# Reshaping a minibinder for a DUF4375 protein

The starting design is a 63-residue minibinder that lays its second helix across the target, a DUF4375 domain-containing protein from unclassified Candidatus Epulonipiscium. All structures and binding effects here are computed, and however plausible, none has been measured.

Target sequence: MNLELTEEEFRTLVDLVYAGNLMLNDMGGEELGPHAKLQQKIFSIANQNGFDSLISFDENLNMYVPTQSYENDEINEWIEEYENTLFFDELVLRFARRDALNYLGDENPNMSPAELEQLQLKYEDMYDEEIEYHGIARLKITPLEVQHVNT

Starting binder: MLYSELTPEQKEQFKKNREKARDFYEYLKKNGYSEFQAKWIVRTVMAPDKLLAFAARNFLRSL

Backbone model:
């Protein structure tokens, strides 16, 4: 199979392979995984075809690595933004679901599914507002009541 | 993977693995790698074993 890429498209492919392999973690050990093998192939092509300012061959590690200059690449800003967005979205959803289910179990075990959904949406709005104005600054671990019981 | 889900044996191995990650990072920094490069290399090289990768990621987040 052959793939014709412009220089700009290939430059974009380097970013995709760099970002994608941060998630997969299949490099290292005695044998590279299939994603790491492809990443190294693309990095080697980049190094040999005018992108050696971004990707260099490290003789000590015997592998292609991002250069210090690559740290300033916009892809790293997008990765950070994605990670922050995912973290806070999941935090809101999980806190809201926990609180709704606790209310069902503790306060009203006869809630309908529709009532539970509305309660969860209320908690989602509450946690969204909390995070918007305070981030995680006010989130604390509640002390255990059992901590002061002799055992 | 959460630390609390590990067996006692896995927790001991995690502690050793985290120390390995720290030592490797410091070795790279001492040998002229930038902080960015050292973080990427540690994350990449220590990835193939799930418990090793977990400890390496945990160390890198502490930086």
């Amino acid at each position: 199979m052959n793939l014709e890429l412009t220089e700009e498209e290939f430059r974009t492919l380097v970013d995709l392979v760099y970002a994608g392999n941060l998630m997969l973690n299949d490099m290292g050990g005695e044998e590279l995984g299939p994603h790491a093998k492809l990443q190294q192939k693309i990095f080697s092509i980049a190094n040999q075809n005018g992108f050696d300012s971004l990707i260099s061959f490290d003789e000590n590690l015997n592998m292609y690595v991002p250069t210090q200059s690559y740290e300033n690449d916009e892809i790293n800003e997008w990765i950070e933004e994605y990670e922050n967005t995912l973290f806070f979205d999941e935090l809101v959803l999980r806190f809201a679901r926990r609180d709704a289910l606790n209310y069902l179990g503790d306060e009203n075990p006869n809630m309908s599914p529709a009532e539970l959904e509305q309660l969860q949406l209320k908690y989602e709005d509450m946690y969204d507002e909390e995070i918007e104005y305070h981030g995680i600054a006010r989130l604390k671990i509640t002390p255990l009541e059992v901590q002061h019981v002799n055992t | 993977m959460l630390y609390s889900e590990l067996t006692p044996e896995q927790k001991e191995q995690f502690k050793k693995n985290r120390e390995k990650a720290r030592d490797f990072y410091e070795y790279l920094k001492k040998n002229g790698y930038s902080e960015f490069q050292a973080k990427w290399i540690v994350r990449t090289v220590m990835a193939p074993d799930k418990l090793l990768a977990f400890a390496a990621r945990n160390f890198l987040r502490s930086l």

On that helix, binder F36 rests against target Y18, P66, Y70 and E71, while binder W40 meets target Y18, F43, M63, V65 and P66. Binder Y33 hydrogen-bonds to target D58, and binder Q37 and R43 to the target backbone at P66 and L22, respectively. Every change below is made in the binder, and each variant is compared with the incumbent, the best design so far.

## S34T, W40F and V45L

Do S34T, W40F and V45L together leave the target more firmly bound? No, the predicted hold is less firm.

In the incumbent, binder S34 touches target Q68, binder W40 lies in a hydrophobic patch, and binder V45 only grazes the target. The variant has no reliable pose, and the loss cannot be assigned to any single change.

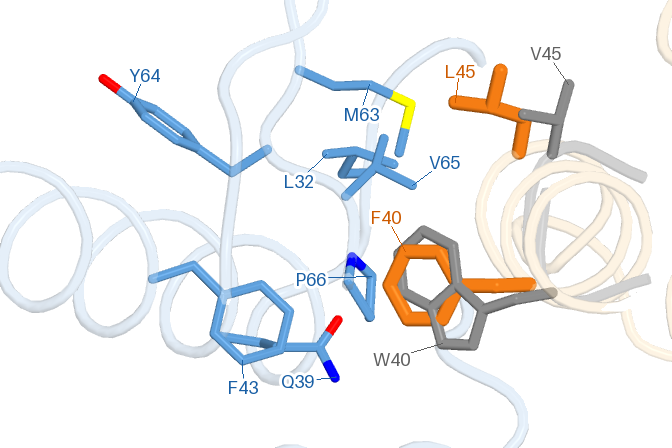
W40F and V45L near target F43, M63, V65 and P66, with old side chains gray, new ones orange and target residues blue. Dashes in these pictures mark polar contacts in a single prediction; a bond that most other predictions lack is treated as absent in the text.

## R18Y

Does R18Y strengthen the binder's hold? No, predicted binding stays roughly where it was.

Neither side chain makes lasting contact with the target from this spot on the binder's first helix, which probably explains the indifference. Arginine stays.

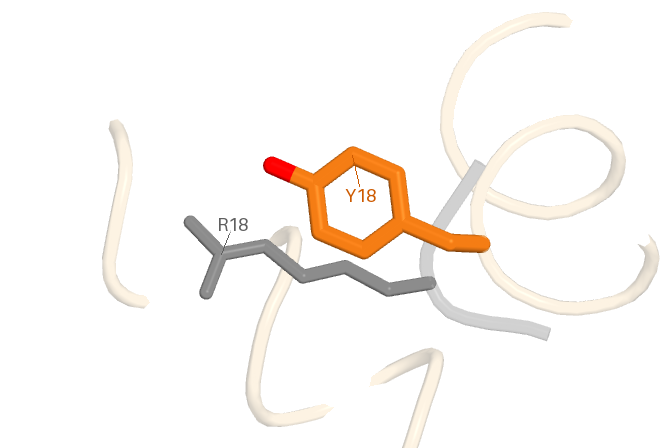
R18Y, with no target residue near enough to draw.

## Q37N, W40H and R43K

Would Q37N, W40H and R43K together count as affinity maturation? No, they sharply erode predicted affinity.

Binder Q37 and R43, both bonded to the target backbone, become shorter, and the ring at binder position 40 becomes smaller and more polar. Any of these could contribute, but no dependable pose emerges to show which.

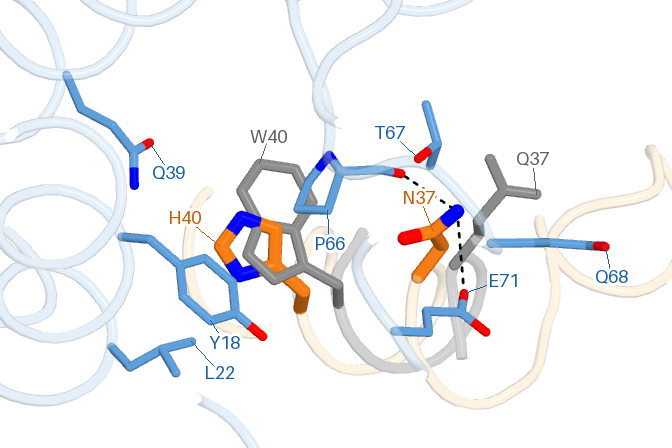
W40H and Q37N near target Y18, L22, P66 and T67.

## I41K

Is the target held more firmly with I41K? No, far less firmly, by prediction.

Binder I41 lies against target L61, and with lysine the complex has no convincing arrangement. A charged group is probably costly to place against this hydrophobic surface.

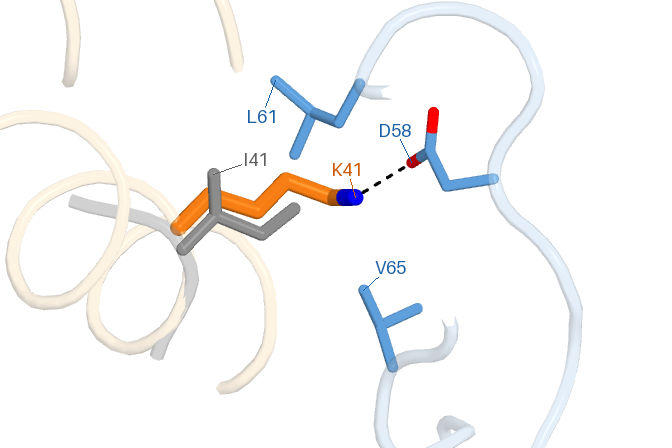
I41K beside target D58, L61 and V65.

## W40F

Does W40F by itself strengthen binding? Yes, predicted binding is stronger, and this variant becomes the incumbent.

Phenylalanine keeps target Y18, V65 and P66 but gives up target F43 and M63. Binder Y33 now reaches target L61, and binder Q37 and I41 reach target V65, while contacts with target T67, M27 and G28 lapse. The smaller, still hydrophobic ring may let the helix settle better. Evidently W40F alone does not account for the first variant's loss.

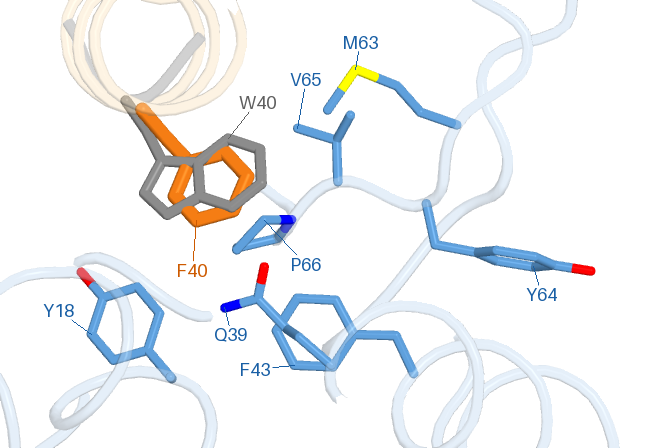
W40F among target Y18, F43, M63, V65 and P66.

## M46F

Is M46F an affinity-maturing change? No, computed affinity stays about flat.

In the loop after the binder's second helix, neither methionine nor phenylalanine steadily touches the target, so the ring seems to have nothing to offer. Methionine stays.

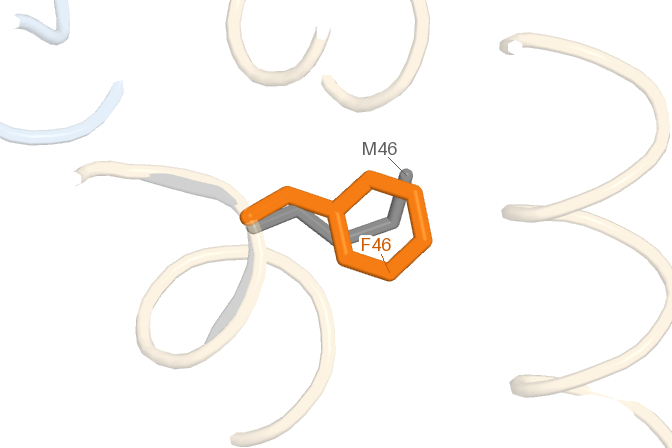
M46F, with no target residue close enough to show.

## P48E

What about P48E: does it leave the target more firmly bound? Yes, the modelled hold is firmer, and glutamate is carried forward.

Both residues form a backbone-to-backbone hydrogen bond with target E30. Binder Q37 shifts from target V65 back to T67, binder F36 leaves target T67, and binder K50 loses a salt bridge to target E31. These contacts do not explain the gain.

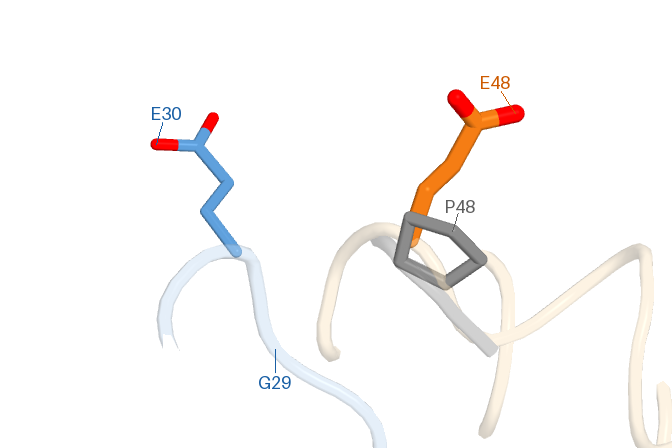
P48E beside target G29 and E30.

## I41F, T44F and A53V

Do I41F, T44F and A53V together strengthen the hold? No, predicted binding gets much weaker.

Binder I41 fits against target L61 and V65, binder T44 rests on target M63, and binder A53 skims target N25 through G28. All three grow, and no trustworthy pose results. Crowding is plausible, though its source is unresolved.

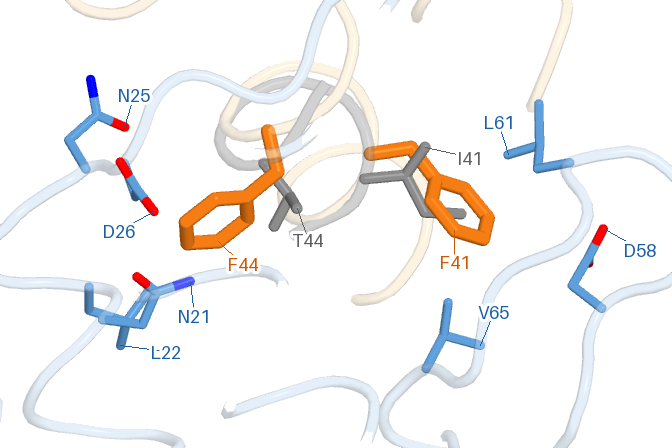
T44F and I41F near target L22, N25, L61 and V65.

## K50L

Would K50L mature affinity? No, predicted affinity falls steeply.

Binder K50, on the third helix, only brushes the target around G28 and E31. Leucine settles on target M27, but binder R43 loses its salt bridge to target D26, and binder A47 leaves target N25. A positive charge may suit this acidic neighborhood even without close contact.

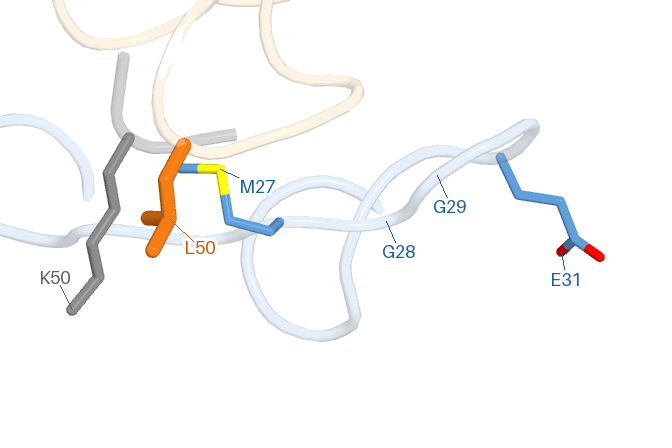
K50L near target M27, G28, G29 and E31.

## T44N

Does T44N make for a firmer complex? No, it is predicted to be about as firm.

Threonine's contact with target M63 gives way to asparagine's hydrogen bonds with target N25 and Q39. New hydrogen bonds must repay the cost of shedding water, which may be why the exchange comes out even. Threonine stays.

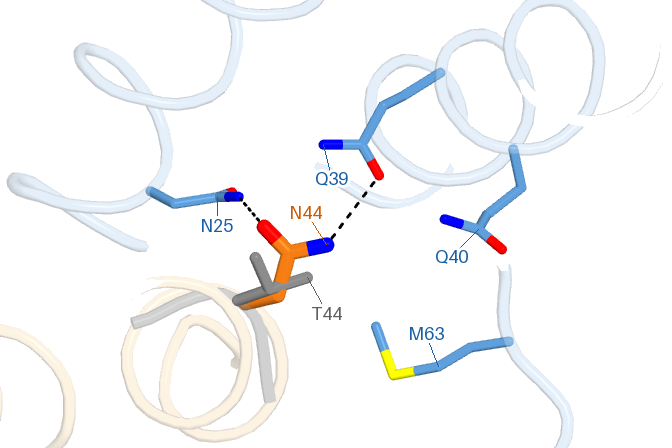
T44N near target N25, Q39 and M63.

## R43M

Does R43M strengthen binding? No, modelled binding gets weaker.

Arginine lays its stem on target L22 and pairs its charge with target D26. Methionine supplies only the packing, and binder E48 also loses its backbone bond to target E30. The missing salt bridge is a likely cause, so arginine stays.

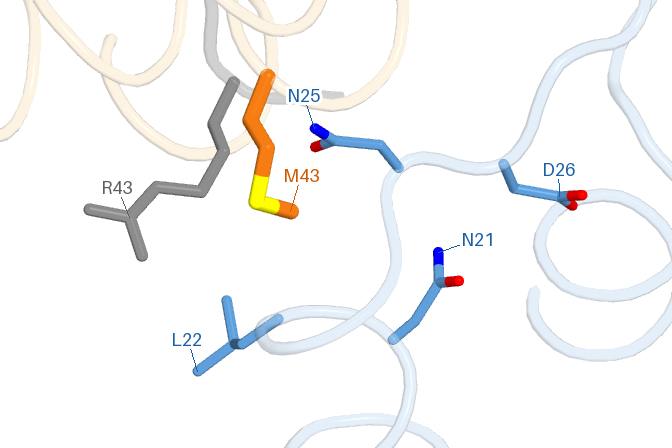
R43M beside target L22, N25 and D26.

## E48Q

Would E48Q be considered affinity-maturing? No, it greatly erodes predicted affinity.

Glutamine touches target G29, and its backbone bond goes there instead of to target E30. Binder R43 and A47 lose target D26 and N25, respectively. Since glutamine has nearly glutamate's shape, the charge may help position this binder loop, though how is unclear.

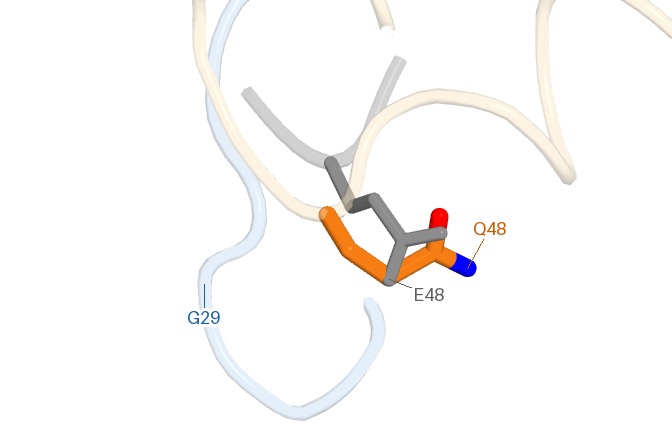
E48Q beside target G29.

## S4A, V45L and D49N

Is the target bound more firmly with S4A, V45L and D49N? Yes, the predicted hold is firmer, and all three join the incumbent.

Binder position 4 has no steady contact before or after. Binder L45 packs against target M63, which valine only grazed. Binder N49 skims target G28 and G29, and lacks the negative charge that aspartate carried near target E30. Binder R61 loses a salt bridge to target D26. Better packing or reduced repulsion could explain the gain, but no change is isolated.

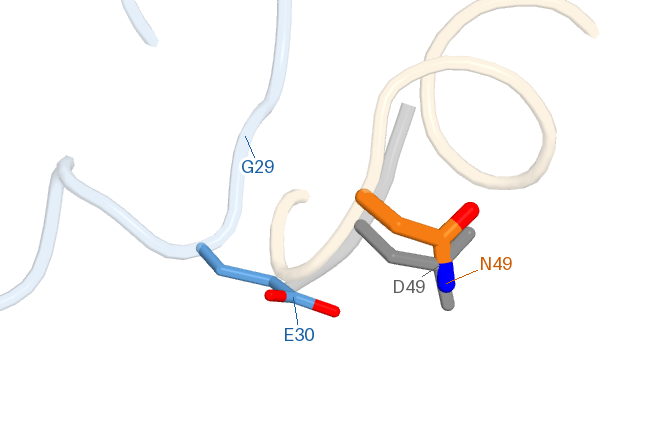
D49N beside target G29 and E30.

## Q37H

Does Q37H strengthen the binder's grip? No, predicted binding becomes far weaker.

Histidine preserves both the hydrogen bond to the backbone of target P66 and the contact with target T67. Yet binder F36 loses target Y18 and Y70, and binder I41 loses target V65. The rigid ring may keep its own contacts by displacing its neighbors.

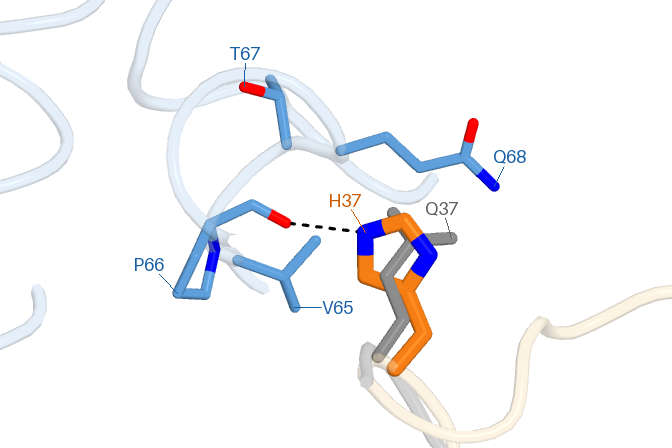
Q37H beside target V65, P66, T67 and Q68.

## E48L

Does E48L mature affinity? No, computed affinity drops sharply.

Leucine lies against target G29 without the backbone bond to target E30. As with glutamine, binder R43 and A47 lose target D26 and N25. Glutamate outperforms proline, glutamine and leucine here, which suggests that its charge matters.

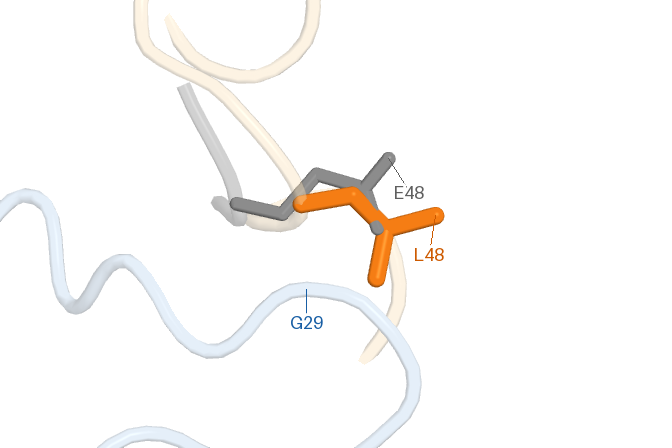
E48L beside target G29.

## R43F

Does R43F leave the target more firmly held? No, the prediction is a looser hold.

The ring covers target N21 and L22 but cannot form the salt bridge with target D26, and binder F40 loses target Y18 and L22. As with methionine, hydrophobic contact apparently cannot replace the charge pair.

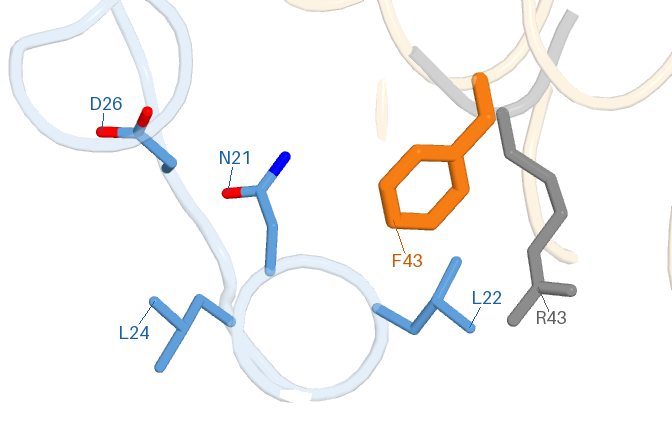
R43F near target N21, L22 and D26.

## What the target wants

The best design carries S4A, W40F, V45L, P48E and D49N. It is predicted to bind far better than the starting design, with a confidently modelled interface.

Final binder: MLYAELTPEQKEQFKKNREKARDFYEYLKKNGYSEFQAKFIVRTLMAENKLLAFAARNFLRSL

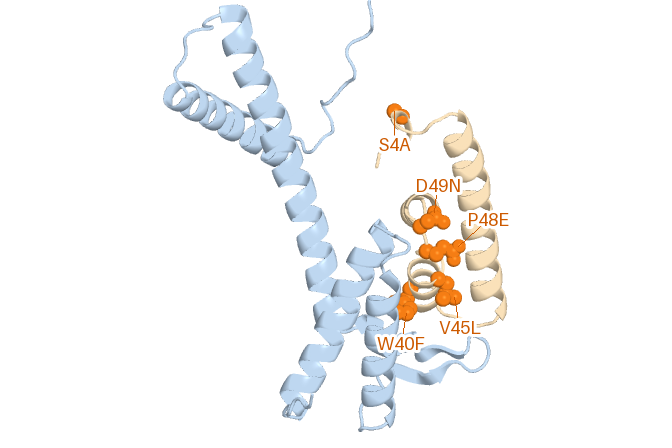
The final complex, with the target pale blue, the binder pale orange and side chains that differ from the start as orange spheres.

The predictions favor a hydrophobic face on the binder's second helix: F36 and F40 against target Y18 and P66, with phenylalanine preferred to tryptophan at position 40, and I41 against target L61 and V65. Binder L45 on target M63 extends that face, though its separate benefit is untested.

Around it, they favor flexible binder Q37 bonding to the backbone of target P66, positive binder R43 pairing with target D26, and binder E48 with its backbone bonded to target E30. Binder Y33, R57 and R61, never varied, add polar contacts with target D58, D26 and E83, respectively.

In the binder, the predictions argue against lysine at 41, histidine at 37, uncharged replacements for R43 or E48, leucine at 50, and enlarging 41, 44 and 53 together. Aromatic rings at 18 or 46, away from the target, bring no predicted gain.